Nanobody design against a bacterial DUF4143 domain-containing protein

The target, a bacterial DUF4143 domain-containing protein, has the sequence: MISRYGKTNEKILSPKKVYVADLGIKNLFTGFRDKGSSFENYVYTKIKNKDPHYIYENGIEIDFITSDKTIIEVKYNSDFNAKQKALFESFSENEKIIIKNIHDIEMLNN

The starting nanobody, numbered sequentially along its chain like the target, is: QVQLQESGGGLVQAGGSLRLSCAASGSTISNKAAGWYRQAPGKEREFVAAIRSRGGTSYADSVKGRFTISRDNAKNTVYLQMNSLKPEDTAVYYCAVGKYFSSSADYWGQGTQVTVSS

Backbone model:
């Protein structure tokens, strides 16, 4: 479960996002109705030890920001819309990663 | 508009080393993410290594410990030092640059062939 990025009130008062902590690779291809949601959860399992939060501003959501201030967006068979792209780019001082497929997961290795 | 030119590819025996260079022109890339991808015949293009604008690096598991990505901002150039080369490393190597680190990078080079003989 991850909270919204922000000050303490924003973290406490905003909805939590729920992820499965033990999602095997088989579930990415067989076990979920929405492969995009399953893929996002798989990315979560790779970064869960980096204290991830979600970004939410004015009805627009970005999937993850980690403790080192890296912003990560998962785009399985999808692209940014203009509003999401604008929000994503507004974090000009942050390192940014877009994960589009299973091969991109290695971009998260330190 | 950024143009990228790779160099340093060639034929090398297994266990050998090569250093790839990616020279950028048209714009400074020091504030951008840069990386290397490779594609062997009949395979999908795969991630090799990346260096972020603030200097963080990432590597594919298959090359970690053998390859090192670096950049020289004064020369507007990104490097890939490839040591302990294996026949499995044979591929066309592509440099990529963009605002963010992504397999859909904004700019790509033409590629340089690396061939590792056994």
């Amino acid at each position: 479960m991850i909270s919204r990025y922000g000050k303490t009130n924003e973290k406490i008062l905003s909805p939590k996002k729920v992820y499965v902590a033990d999602l095997g690779i088989k579930n990415l291809f067989t076990g979920f109705r929405d492969k995009g949601s399953s893929f996002e959860n798989y990315v979560y399992t790779k970064i869960k030890n980096k204290d991830p939060h979600y970004i939410y501003e004015n009805g627009i959501e970005i999937d993850f920001i980690t403790s080192d201030k890296t912003i990560i967006e998962v785009k399985y068979n999808s692209d940014f819309n203009a509003k999401q792209k604008a929000l994503f780019e507004s974090f000009s001082e942050n390192e940014k990663i877009i994960i589009k497929n299973i091969h991109d997961i290695e971009m998260l290795n330190n | 508009q950024v143009q990228l030119q790779e160099s340093g590819g060639g034929l090398v025996q297994a266990g050998g080393s090569l250093r790839l260079s990616c020279a950028a022109s048209g714009s400074t890339i020091s504030n951008k993410a840069a990386g290397w991808y490779r594609q062997a015949p009949g395979k999908e293009r795969e991630f090799v290594a990346a260096i972020r604008s603030r200097g963080g690096t990432s590597y594919a598991d298959s090359v970690k410990g053998r390859f090192t990505i670096s950049r020289d901002n004064a020369k507007n150039t990104v490097y890939l030092q490839m040591n302990s080369l294996k026949p499995e490393d044979t591929a066309v190597y592509y440099c990529a640059v963009g605002k963010y680190f992504s397999s859909s990078a904004d700019y790509w080079g033409q590629g340089t062939q690396v061939t590792v003989s056994s």

All structures and outcomes described here are computed predictions and have not been verified by measurement.

1. The first round tries R52L in the nanobody's CDR2, and predicted binding to the target holds steady. The starting design has no dependable placement on the target, whereas the variant rests its leucine against target E95 and I97. Leucine suits such nonpolar contact, but it brings no clear gain here. The starting design remains the template, the best design so far, on which each replacement is made.

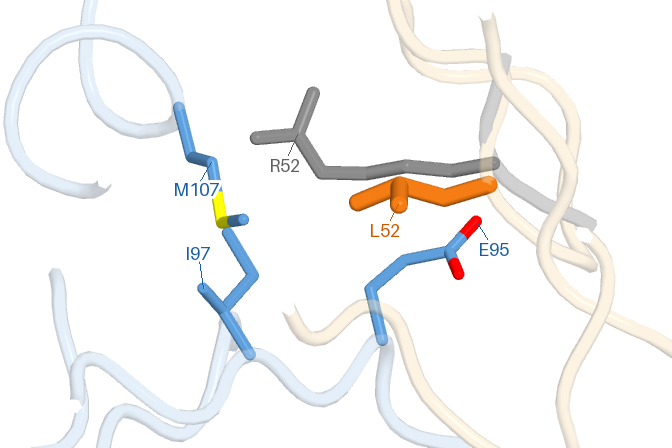
R52L is shown near target E95, I97 and M107, with the old side chain gray, the new one orange and target residues blue. In every panel, a dashed line is a polar contact in that particular model; only those that persist from model to model count as bonds in the text.

2. Following A33V in CDR1, the modelled complex is about equally stable. The valine makes no lasting contact with the target, so its extra methyl groups appear to add nothing to the interface. The template is unchanged.

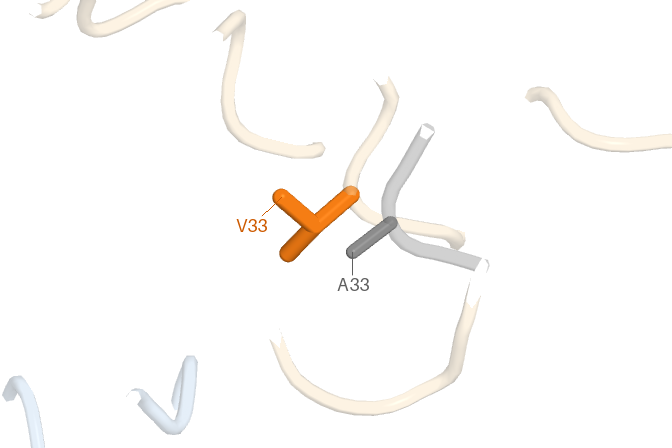
A33V is shown, with no target residue close enough to be drawn.

3. Against the target, S53I/Y100R makes for a worse predicted binder. A small polar residue in CDR2 becomes branched and hydrophobic, while an aromatic ring in CDR3 gives way to a positive charge. Neither design docks convincingly, so contacts cannot explain the loss. Both replacements are discarded.

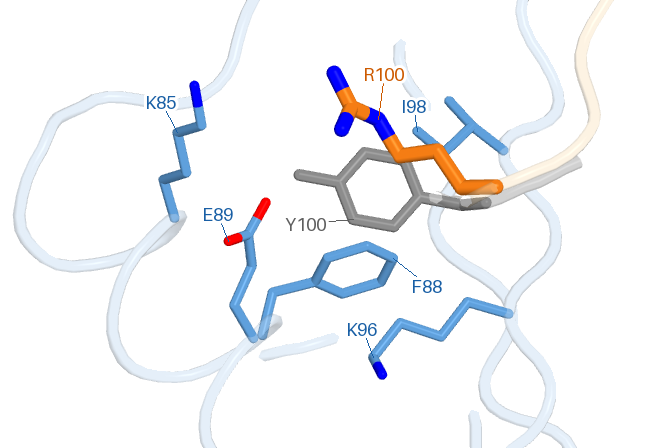
Y100R is shown with target K85, F88, E89, K96 and I98.

4. With F101W/S104W, predicted binding drops. Both replacements put the largest aromatic side chain into CDR3, yet the nanobody still finds no settled position. The added bulk may be hard to accommodate, though no contacts show which site is responsible. The template stays.

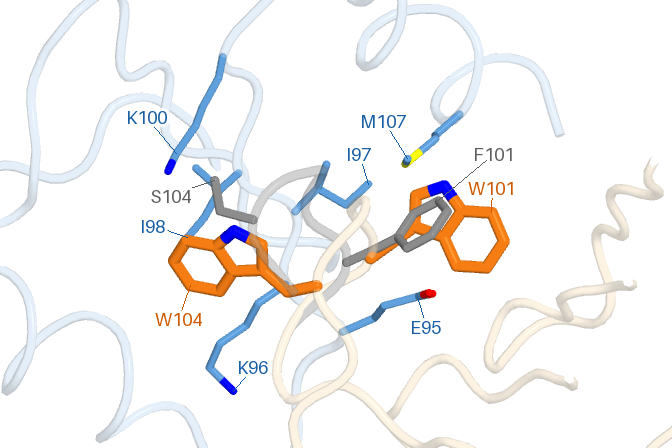
F101W/S104W is shown with target E95, K96, I97, I98, K100 and M107.

5. After S53H/R54N, the computed stability of the complex is much the same. The pair keeps this part of CDR2 polar while removing the arginine's charge. Placement is uncertain both before and after, so the round says little about either position, and neither replacement is kept.

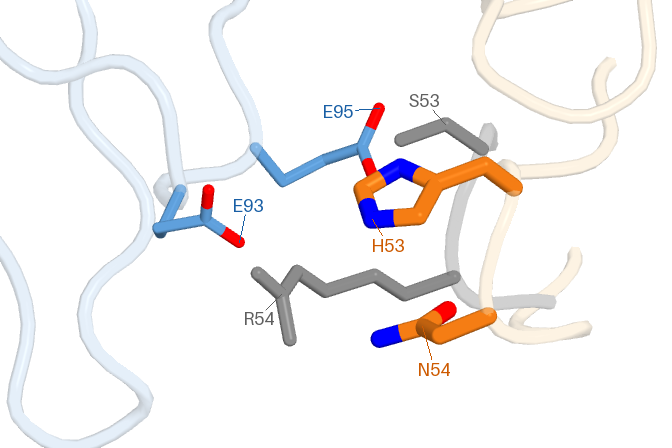
S53H/R54N is shown with target E93 and E95.

6. R52Y/F101L yields a better predicted binder, and one with a defined position on the target. In CDR2, Y52 lies against target E95 and I97 and hydrogen-bonds to the backbone of target M107. In CDR3, L101 packs against that methionine, while its main chain hydrogen-bonds to the main chain of target K96 and I98.

Those residues belong to a target strand, so CDR3 pairs with it much as neighboring strands do in a sheet. Any ordinary side chain could in principle leave such bonds available, and leucine may simply fit the space beside them. The two replacements share the credit, and this variant becomes the template.

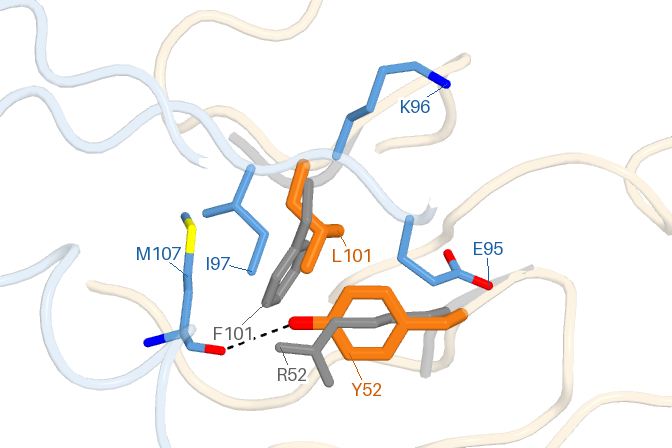
R52Y/F101L is shown with target E95, K96, I97 and M107.

7. When S58D/Y100F is tried, predicted binding drops sharply and the defined placement disappears. In the template's CDR2, S58 touches target M107 and hydrogen-bonds to the backbone of target M107 and N109. In CDR3, Y100 packs among target F88, E89, K96 and I98. Aspartate brings a charge and cannot donate a hydrogen bond as serine does, while phenylalanine lacks tyrosine's hydroxyl. Either change could matter, and both are discarded.

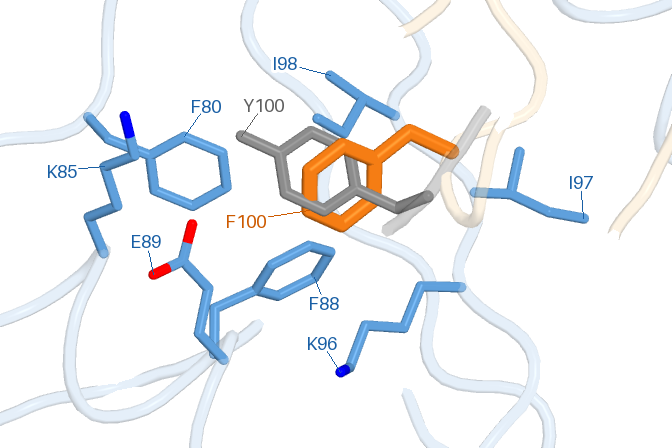
Y100F is shown with target F80, K85, F88, E89, K96, I97 and I98.

8. Following R54K in CDR2, the modelled complex is about as stable as before. The arginine packs against target E93 and forms a salt bridge with it. Lysine loses those interactions but preserves the hydrogen bonds to the backbone of target E93 and to target E95. The salt bridge therefore seems dispensable, as exposed ion pairs often are. The template keeps R54.

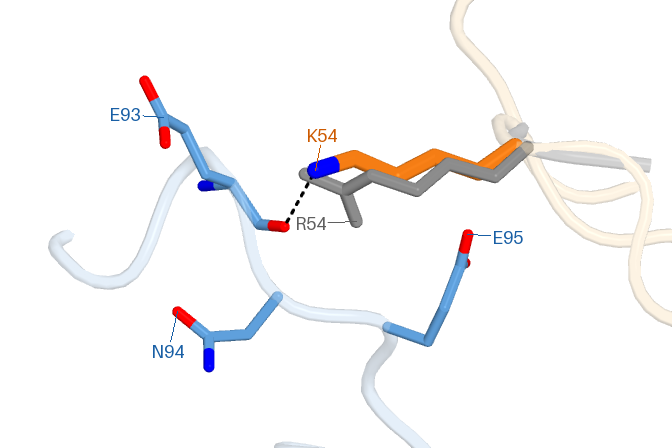
R54K is shown with target E93, N94 and E95.

9. S102G in CDR3 makes for a worse predicted binder, with no reliable docking position. The serine rests against target I98, immediately beside the strand pairing made by the nanobody's L101. Glycine removes that contact and frees the backbone, which may make the paired conformation harder to hold. Serine is retained.

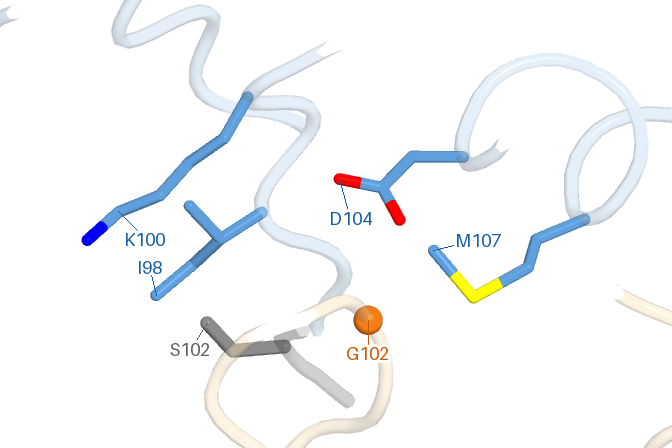
S102G is shown with target I98, K100, D104 and M107.

10. With L101W, binding falls steeply in the prediction. The leucine combines main-chain bonds to target K96 and I98 with packing on target M107, and the tryptophan variant has no stable placement at all. The indole ring is probably too large to sit there while the backbones stay paired, a reading consistent with round 4. L101 stays.

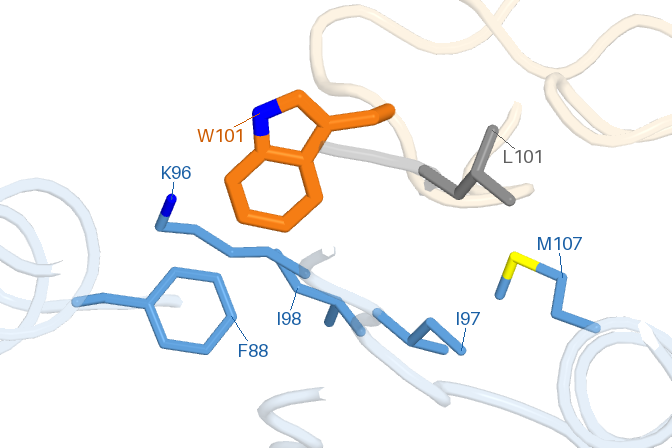
L101W is shown with target F88, K96, I97, I98 and M107.

11. Following S103K/D106F in CDR3, the computed complex is far less stable and its arrangement becomes uncertain. The template's S103 hydrogen-bonds to D104 on a target helix, whereas its D106 has no persistent target contact. Lysine might seem a good partner for an aspartate, but it may be too long for a site that serine already reaches. The phenylalanine could also disturb the loop. Neither is kept.

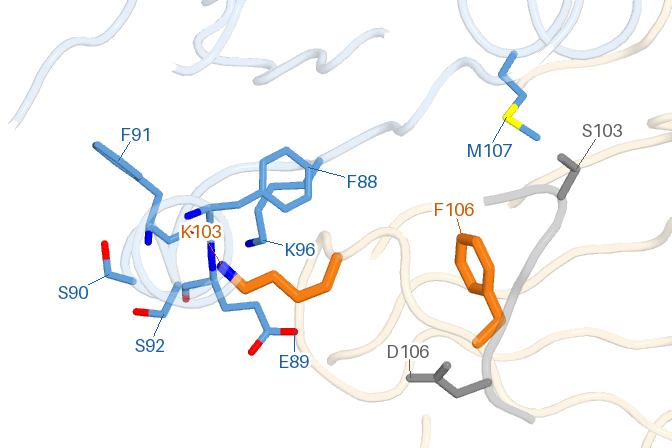
S103K/D106F, laid onto the earlier design's pose, is shown with target F88, E89, S90, F91, S92, K96 and M107.

12. Against the target, S53H leaves the predicted binder essentially unchanged. The CDR2 serine hydrogen-bonds to target E95 through both its main chain and its side chain. Histidine keeps only the main-chain bond, while elsewhere the nanobody's S103 gains a hydrogen bond to target N101. The serine hydroxyl appears replaceable, but with no gain the template stands.

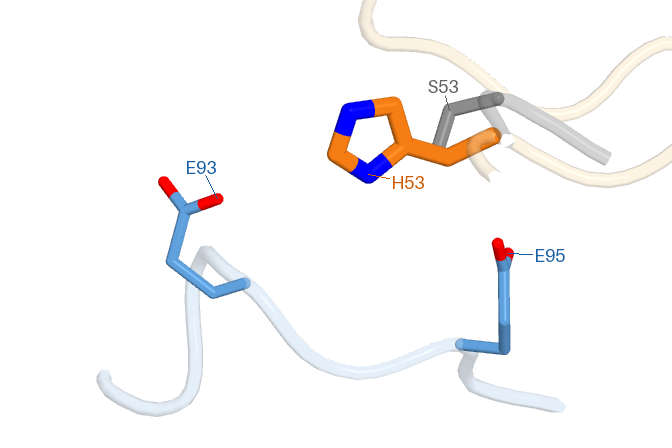
S53H is shown with target E93 and E95.

13. Y52N is tried next, and predicted binding drops as the nanobody loses its defined position. The tyrosine covers target E95 and I97 and reaches the backbone of target M107. Asparagine can hydrogen-bond too, but it is short and polar, which suggests that this site needs more nonpolar surface than it offers. The replacement is discarded.

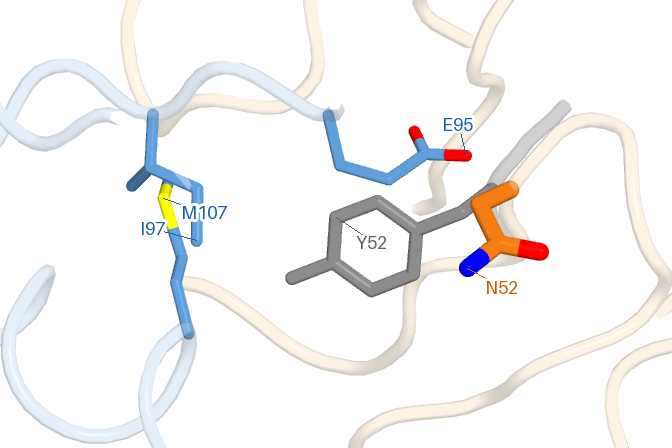
Y52N, laid onto the earlier design's pose, is shown with target E95, I97 and M107.

14. Following S58I, the modelled complex is more stable. Isoleucine gives up the serine's hydrogen bonds to the target backbone and instead packs against target M107 and N109. The rest of the interface shifts: the nanobody's Y100 gains a hydrogen bond to target E89, and its L101 now meets target I97. Meanwhile nanobody E46 leaves target H103, Y52 loses its bond to target M107, and R54 loses its main-chain bond to target E95.

Nonpolar packing beside the methionine, together with these adjustments, apparently outweighs the lost hydrogen bonds. The variant becomes the template.

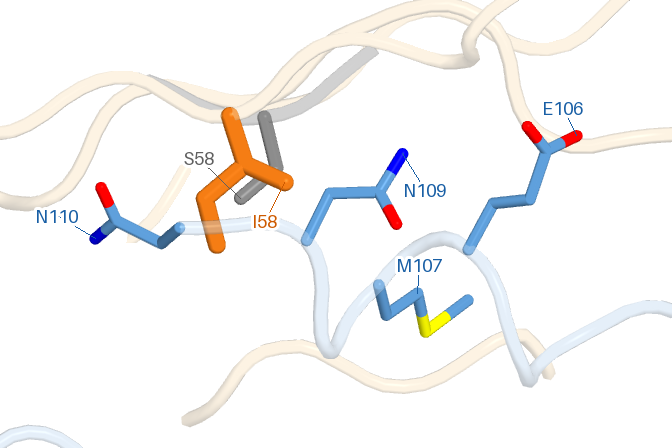
S58I is shown with target E106, M107, N109 and N110.

15. S102G/S103R gives a far worse predicted binder that no longer docks reliably. In this template, S102 only grazes target I98, K100 and M107, and S103 hydrogen-bonds to target D104. Glycine was already unfavorable alone in round 9, so arginine cannot take all the blame, although this is another loss involving a long, positive side chain at position 103. Both serines stay.

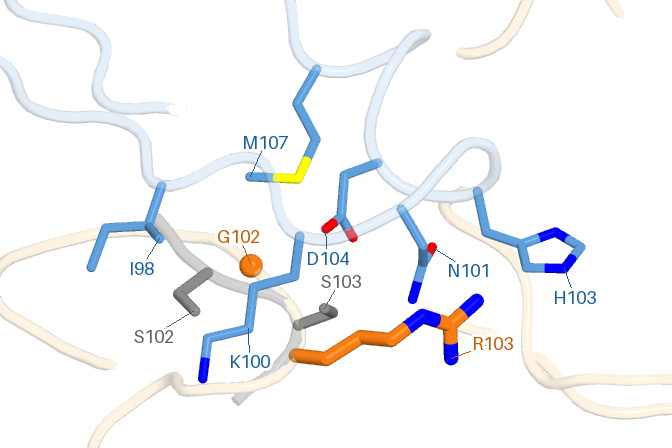
S102G/S103R is shown with target I98, K100, N101, H103, D104 and M107.

16. With Y100D, predicted binding drops sharply and no clear placement survives. The tyrosine packs among target F88, E89, K96 and I98 and hydrogen-bonds to E89. Aspartate removes the ring and would bring a negative charge near that glutamate and the hydrophobic residues around it. This site probably needs both aromatic packing and a compatible polar tip, which fits the losses in rounds 3 and 7. Y100 is retained.

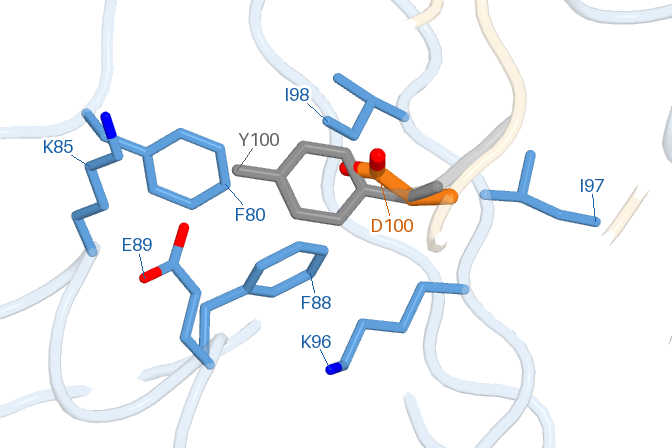
Y100D is shown with target F80, K85, F88, E89, K96, I97 and I98.

17. After Y52L/S104D, the complex is predicted to be far more stable. Leucine maintains the tyrosine's packing on target E95. In CDR3, the nanobody's new D104 keeps the serine's contact with target K100 and adds a salt bridge to it. Nanobody S53 and R54 also regain hydrogen bonds to target E95.

The aspartate complements the lysine's charge, and the smaller leucine may let CDR2 settle closer to the target loop. Neither replacement is tested alone on this template, so the gain belongs to the pair. Both are carried forward.

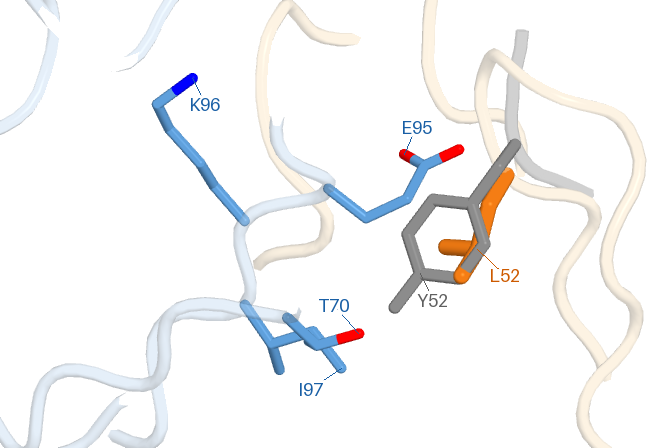
Y52L is shown with target T70, E95, K96 and I97.

18. Against the target, L101V makes for a worse predicted binder. Valine preserves the main-chain bonds to target K96 and I98 and still touches target I97 and M107, so the contacts do not explain the decline. The shorter side chain may fill the space less completely. Together with the tryptophan result, this suggests a narrow size preference, and leucine stays.

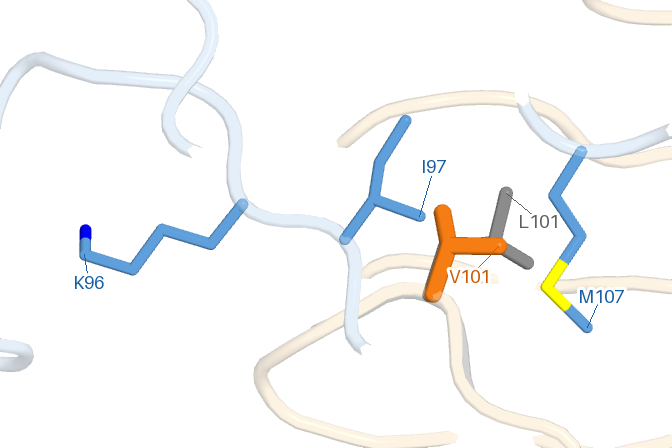
L101V is shown with target K96, I97 and M107.

19. When I58L is tried, modelled binding drops. Isoleucine packs on target M107 and N109, whereas leucine touches target N110 instead. The nanobody's Y59 loses its main-chain bond to target N109, although its K64 gains a hydrogen bond to that residue's backbone. Since the two side chains are isomers, the position of the branch probably matters more than size. The template keeps I58.

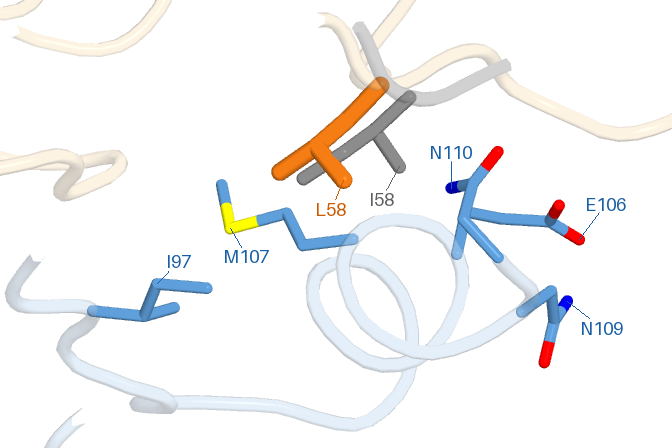
I58L is shown with target I97, E106, M107, N109 and N110.

The best design overall is the template from round 17, which differs from the start by R52L/S58I/F101L/S104D. It has a well-defined modelled interface and is predicted to bind far better than the starting nanobody.

Its sequence is: QVQLQESGGGLVQAGGSLRLSCAASGSTISNKAAGWYRQAPGKEREFVAAILSRGGTIYADSVKGRFTISRDNAKNTVYLQMNSLKPEDTAVYYCAVGKYLSSDADYWGQGTQVTVSS

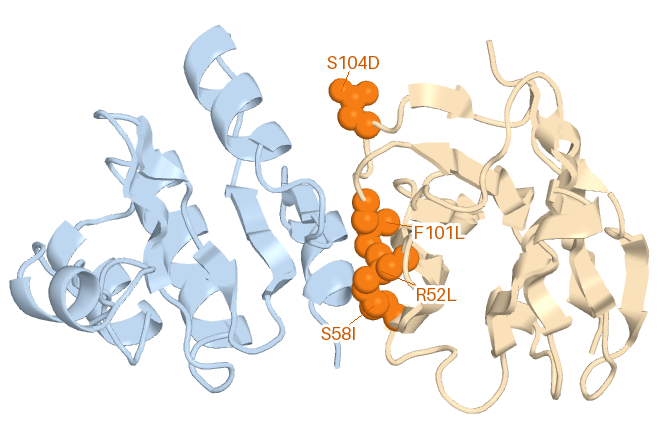
The whole final complex is shown with the target pale blue, the binder pale orange and the side chains that differ from the start as orange spheres.

The predictions favor a binder that pairs its CDR3 backbone with the target strand from K96 to I98. Leucine is the preferred side chain at nanobody position 101, where it covers target I97 and M107. Tyrosine at nanobody position 100 packs against target F88 and I98 and hydrogen-bonds to target E89, which also forms a salt bridge with nanobody K99. Further along the loop, the favored design keeps small serines at 102 and 103 and places an aspartate at 104 opposite target K100.

In CDR2, the predictions favor isoleucine at 58, which joins framework Y37 and F47 around target M107. Position 52 takes a side chain with substantial nonpolar surface against target E95, and leucine serves in the best design. Nanobody positions 53 and 54 hydrogen-bond to the target's E93–E95 loop and are more forgiving, accepting histidine and lysine respectively.

The predictions argue against tryptophan or valine at nanobody position 101, aspartate at 100, glycine at 102, asparagine at 52 and leucine in place of isoleucine at 58. Long positive side chains at 103, aspartate at 58, and arginine or phenylalanine at 100 also look unfavorable, though each is seen only alongside another replacement.